Interviewer: What chemical problem does this site pose?

Designer: The target, a helix-turn-helix protein from Hyphomicrobiales, presents hydrophobic side chains bordered by charged residues and exposed backbone. A binder has to cover the greasy surface without leaving buried polar groups unpaired. Every structure and binding outcome here is computed, not measured.

Interviewer: The target sequence is: MSKLTAFAKFRPSSGMTLDAVAEIFNVDRKTILRWETGETPLPLKRMGEFERVTGFPPHELRPDLASIFGPPTSRPSKLEKTA

The starting nanobody, numbered sequentially along its chain, is: QWQLVESGGGLVQAGGSLRLSCTASGFTFGNNLMGWYRQTAGNEREWVAFITDDGRAVYADSVKGRFTISRDNAKNTVYLQMNSLKPEDTAVYYCATWARFRGIPNMYWGQGTPVTVSS

That is our first reference, the best design so far against which the next is compared. What does N31H in CDR1 do?

Designer: Computed binding stays about level. Asn31 rests against the target's Arg52, and histidine does the same. Either polar side chain seems adequate there, and the reference keeps asparagine.

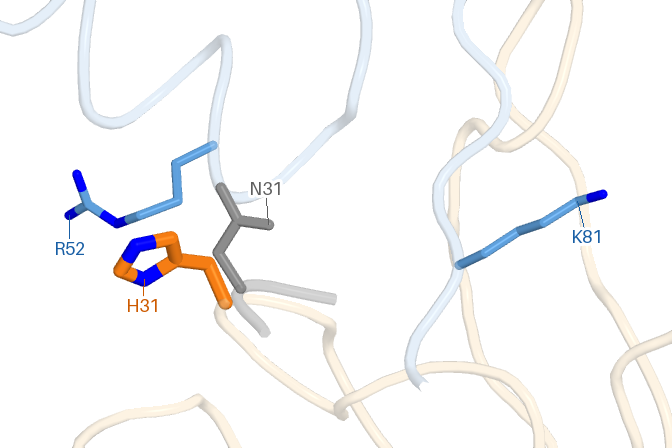
N31H beside target Arg52 and Lys81, with the old side chain gray, the new one orange and target residues blue. In every panel, a dashed line is a polar contact in that particular model; the text goes by what most predictions agree on, which may be fewer bonds.

Interviewer: What about T52F+R100H+M107H, spanning CDR2 and CDR3?

Designer: Computed binding goes down sharply. In the reference, Thr52 meets target Ile24, Arg100 meets target Pro57, and Met107 grazes target Ser13. The mutant cannot be placed reliably, so its contacts are unknown. Phenylalanine adds bulk and histidine at 100 gives up reach and most of the charge, but no single mutation can be blamed.

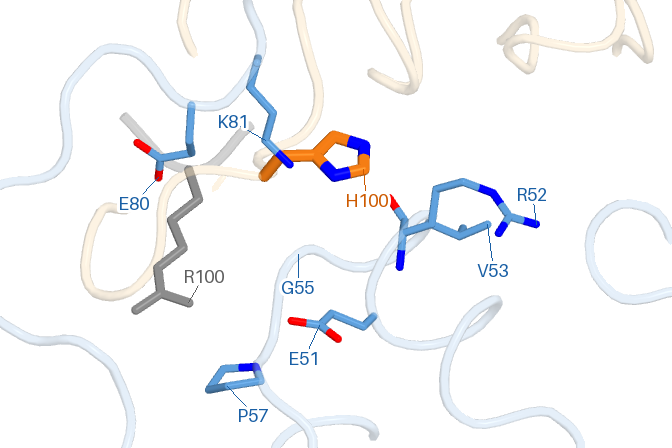
R100H, with the variant laid onto the earlier pose, near target Glu51, Gly55 and Pro57.

Interviewer: And M107I alone, in CDR3?

Designer: The modelled interface improves. Where methionine only brushes target Ser13, Ile107 sits against target Ser14, and the binder's Trp98 gains contact with that serine too. The shorter, branched side chain may fit this edge more snugly. M107I enters the reference.

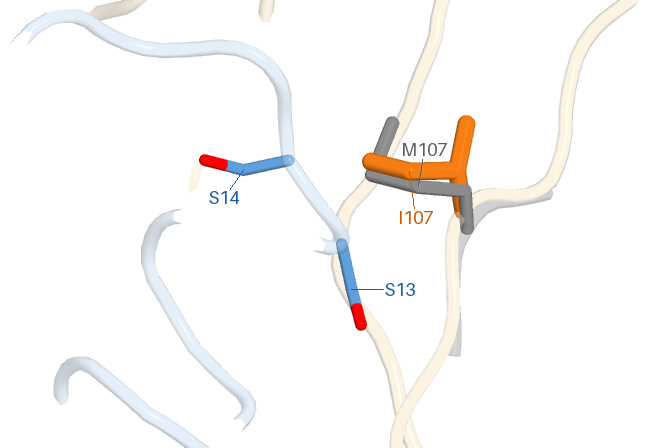
M107I with target Ser13 and Ser14.

Interviewer: How does its neighbour N106G fare?

Designer: It is predicted to weaken binding, so Asn106 stays. Neither residue touches the target consistently, and the contacts don't explain the loss. Glycine might make CDR3 more flexible, though that is conjecture.

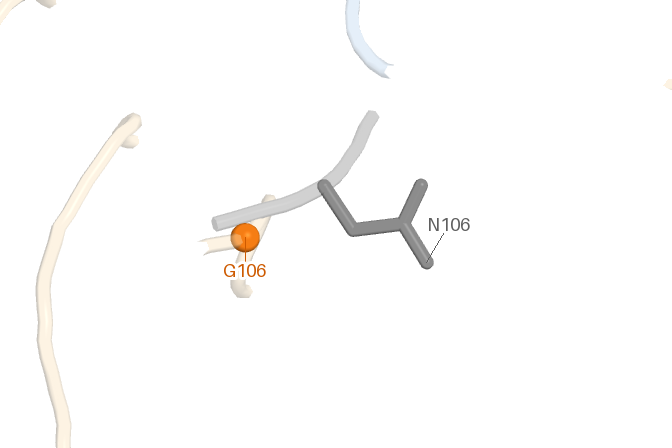
N106G, with no target residue close enough to be drawn.

Interviewer: What happens with V58K+W98F+P105F?

Designer: The modelled interface deteriorates badly. In the reference, Val58 of CDR2 lies against target Ala20, Glu23 and Ile24. In CDR3, Trp98 covers target Phe10, Ser13, Ser14 and Thr54, hydrogen bonding to the Thr54 backbone, while Pro105 meets target Gly55 and Phe56. With all three patches altered in size or charge, no dependable pose emerges, and the effects can't be separated.

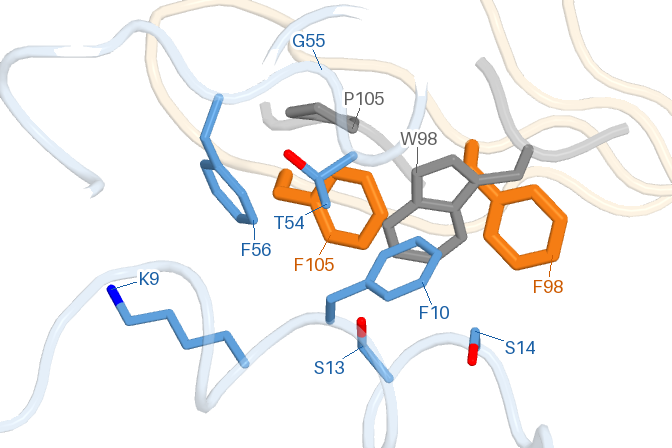
W98F and P105F among target residues including Phe10, Ser14, Thr54 and Phe56.

Interviewer: What does F101I do in CDR3?

Designer: Computed binding is essentially unchanged, and the reference stands. Neither phenylalanine nor isoleucine holds a lasting target contact here. Elsewhere, the salt bridge from binder Asp53 to target Arg52 disappears at no evident cost, which suggests it contributes little.

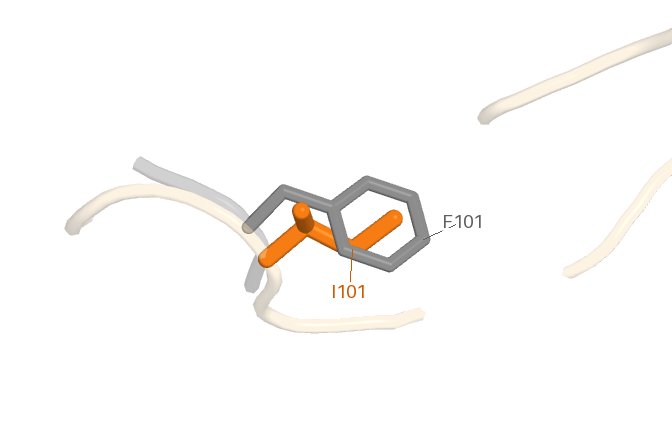
F101I, with no target residue near enough to show.

Interviewer: And V58I in CDR2?

Designer: That is predicted to weaken binding severely. Valine nestles against Ala20, Glu23 and Ile24 on a target helix, whereas the isoleucine design has no trustworthy placement. The two side chains differ by just one methylene group, so I infer a close fit with little spare room. Valine stays.

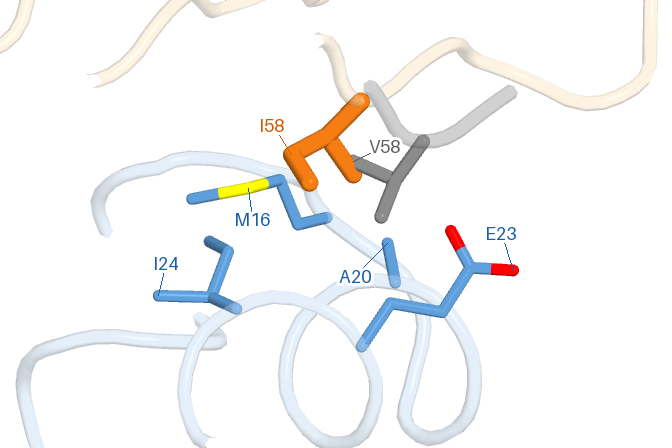
V58I with target Met16, Ala20, Glu23 and Ile24.

Interviewer: How does N31T+W98I+I107P compare?

Designer: Computed binding goes down. Thr31 still meets target Arg52. Ile98 keeps target Phe10 and Ser14 but loses Ser13 and Thr54, backbone hydrogen bond included, and Pro107 trades target Ser14 for a glancing touch on Ser13. The binder's Asp53 also loses its salt bridge. A new hydrogen bond from binder Trp47 to the target's Gly15 backbone and a contact from binder Arg100 to target Gly55 don't compensate. Nothing carries forward.

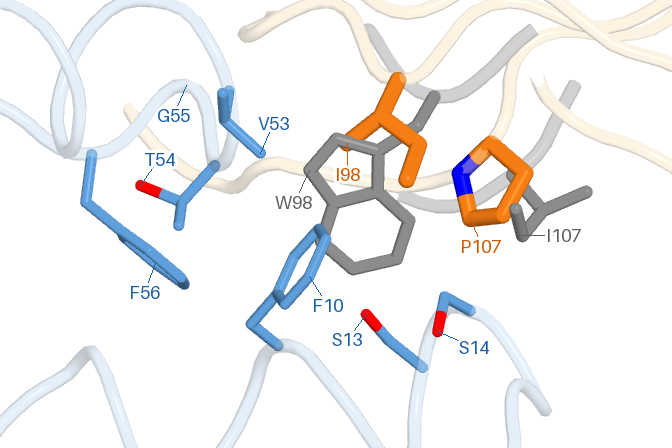
W98I and I107P near target Phe10, Ser13, Ser14 and Thr54.

Interviewer: What about W98I by itself?

Designer: Computed binding goes up, and this becomes the reference. Ile98 touches target Phe10 and Thr54, giving up tryptophan's serine contacts and backbone hydrogen bond. Binder Leu33 moves from target Phe10 to Ile24, and binder Arg100 gains a salt bridge with target Glu51, while the binder's Asp53 loses its bridge and its Arg56 loses side-chain packing with target Ile24. A smaller hydrophobic residue may let the interface settle differently. The previous loss therefore probably involves N31T, I107P or the combination.

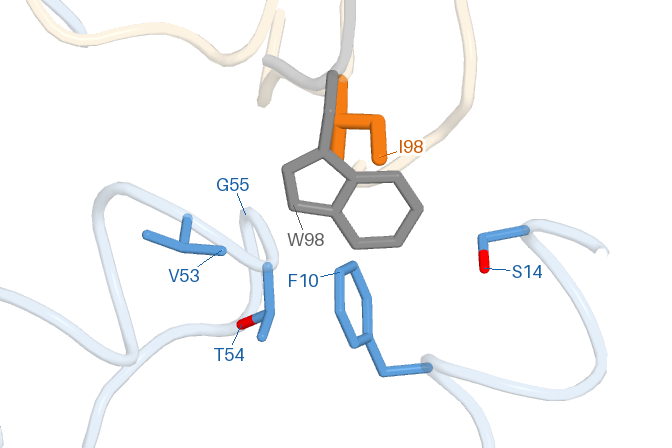
W98I, with the old binder laid onto the new pose, near target Phe10, Val53 and Thr54.

Interviewer: What comes of F27P+R56K+R100K, one mutation in each CDR?

Designer: The modelled interface deteriorates. Pro27 drops phenylalanine's faint contact with target Leu79. Lys56 lies against target Ile24, but hydrogen bonds to the backbone of Glu23 where arginine uses that of Ile24. Lys100 keeps the salt bridge to target Glu51, yet loses arginine's packing along Glu51, Gly55 and Pro57 and its hydrogen bond to the Gly55 backbone. The pose shifts, parting binder Leu33 from target Val53 and binder Ile98 from target Thr54. Charge alone may not replace arginine, though this design doesn't isolate that.

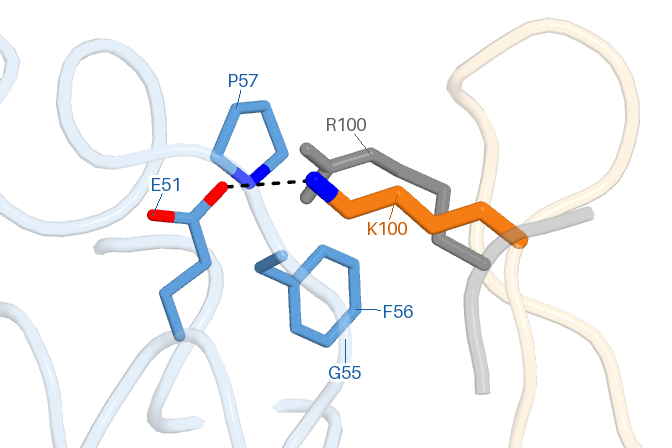
R100K with target Glu51, Gly55, Phe56 and Pro57.

Interviewer: And T28D+G30S+F101I, across CDR1 and CDR3?

Designer: Together they are predicted to strengthen binding, and all three join the reference. None of these positions engages the target steadily, before or after, so the contacts offer no explanation. Loop shape or overall charge could matter. F101I alone is neutral in an earlier background, and no individual mutation can take the credit.

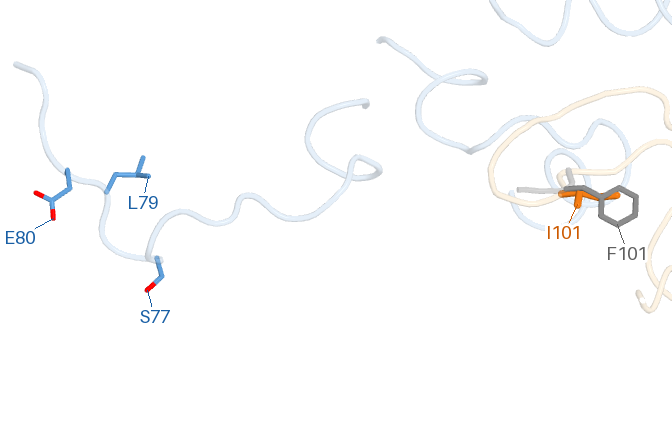
F101I with target Ser77, Leu79 and Glu80.

Interviewer: What does R100L do?

Designer: Computed binding goes down steeply. Leucine can form neither arginine's salt bridge to target Glu51 nor its side-chain hydrogen bond to the Gly55 backbone. In a shifted pose, it lies by Lys78 and Glu80 in the target's tail, pairing backbone to backbone with Leu79 and Lys81. Binder Trp2 and Phe27 also reach the tail, while binder Leu33 leaves target Ile24 and Val53. Those new contacts appear to be a poor substitute.

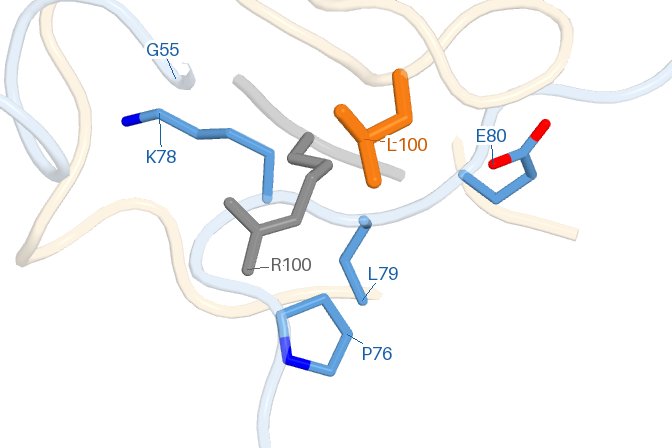
R100L, with the old binder laid onto the new pose, near target Lys78, Leu79 and Glu80.

Interviewer: And R100I?

Designer: It too is predicted to weaken binding greatly. Ile100 stays at the target loop, against Gly55 and Phe56, but lacks arginine's polar bonds. As the pose moves, binder Leu33 and Thr52 lose target Ile24, and binder Asn31 loses target Arg52. The binder's Leu33, Asp53 and Ile98 pick up target Phe10, Arg52 and Ser14 respectively, without making up the loss. Hydrophobic contact at 100 seems insufficient.

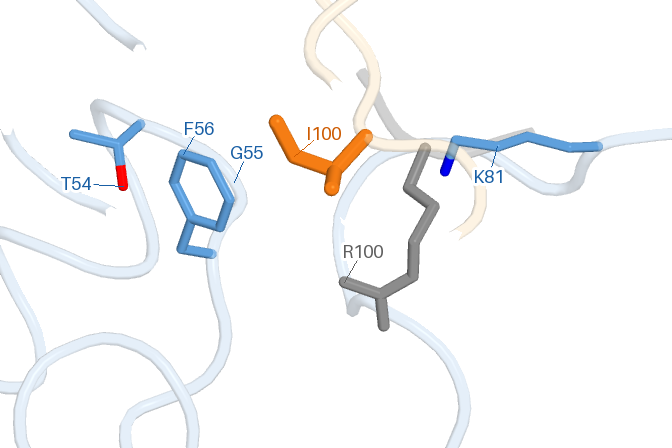
R100I, with the old binder laid onto the new pose, near target Thr54, Gly55 and Phe56.

Interviewer: How about a small polar residue, R100S?

Designer: The modelled interface deteriorates, though less drastically. Ser100 touches target Phe56, hydrogen bonds to Glu60 and pairs its backbone with that of Gly55, but the Glu51 bridge is gone. The pose shifts again: the binder's Leu33, Ile98 and Pro105 lose target Ile24, Thr54 and Gly55 respectively, while contacts form with target Phe10, Arg52 and Leu79. Arginine's combination of reach, charge and hydrogen bonding probably holds the pose, and the reference keeps it.

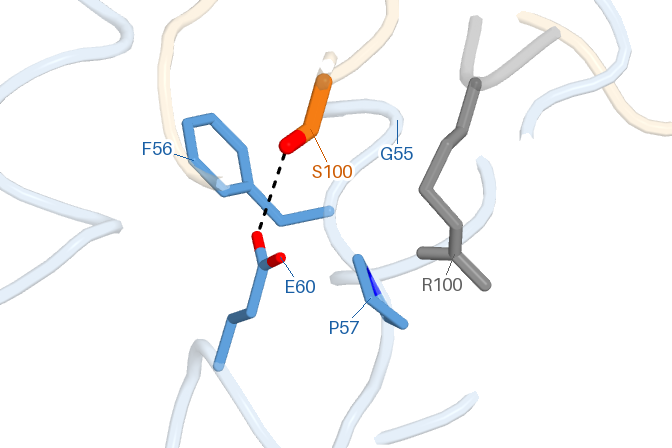
R100S, with the old binder laid onto the new pose, near target Gly55, Phe56 and Glu60.

Interviewer: What is the effect of P105A in CDR3?

Designer: Computed binding holds steady. Alanine meets target Gly55 and Phe56 just as proline does, and binder Arg56 adds a hydrogen bond to the target's Glu23 backbone. A small nonpolar side chain seems sufficient without the ring. With no gain, proline stays.

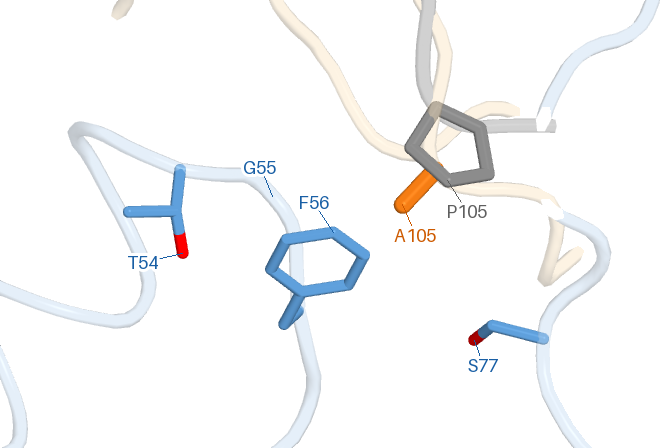
P105A with target Thr54, Gly55, Phe56 and Ser77.

Interviewer: And N31Q in CDR1?

Designer: The modelled interface is about as good as before, so the reference is unchanged. Glutamine is a methylene longer than asparagine and still leans on target Arg52. Along with the histidine result, that suggests a tolerant position.

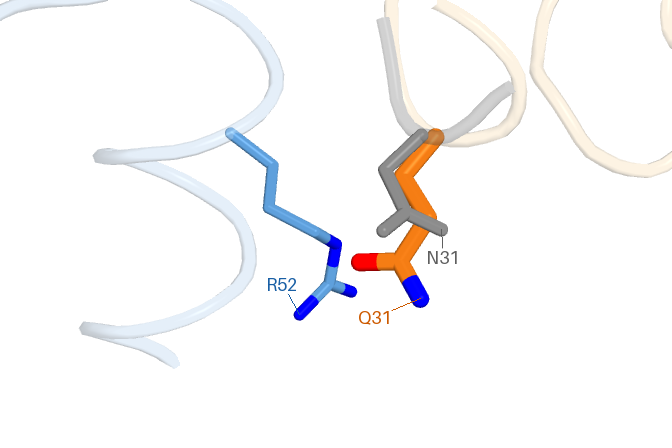
N31Q beside target Arg52.

Interviewer: Which design is best overall?

Designer: The one carrying T28D+G30S+W98I+F101I+M107I. Its computed binding is far above the start's, and its interface is predicted with confidence.

Its sequence is: QWQLVESGGGLVQAGGSLRLSCTASGFDFSNNLMGWYRQTAGNEREWVAFITDDGRAVYADSVKGRFTISRDNAKNTVYLQMNSLKPEDTAVYYCATIARIRGIPNIYWGQGTPVTVSS

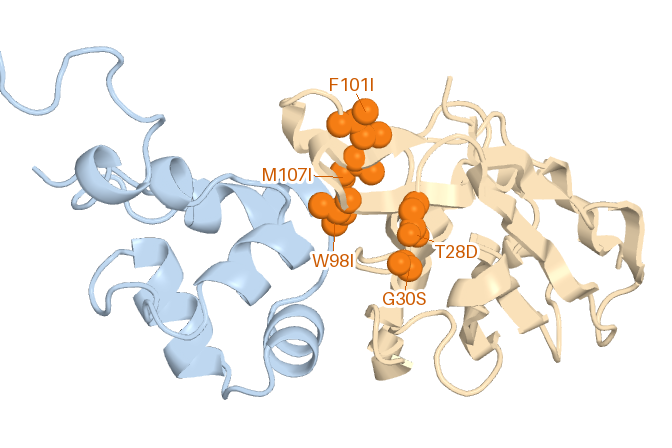
The whole final complex, with the target pale blue, the binder pale orange and side chains that differ from the start as orange spheres.

Interviewer: So what does this target want from a binder?

Designer: The predictions favor a closely fitted hydrophobic centre. The binder's Val58, Thr52 and Leu33 gather around target Ile24, its Trp47 and Phe50 cover target Met16, and isoleucine at 98 suits target Phe10 and Thr54 better than tryptophan. Binder Tyr37 and Arg56 add hydrogen bonds to the target backbone at Ser14 and Ile24.

They also favor arginine at binder position 100, bridging to target Glu51 and bonding to the Gly55 backbone. Position 105 accepts proline or alanine, 107 prefers isoleucine to methionine, and 31 takes several polar residues. They argue against even slightly more bulk at 58, glycine at 106, and aliphatic or short replacements for Arg100, even when these bring new contacts elsewhere.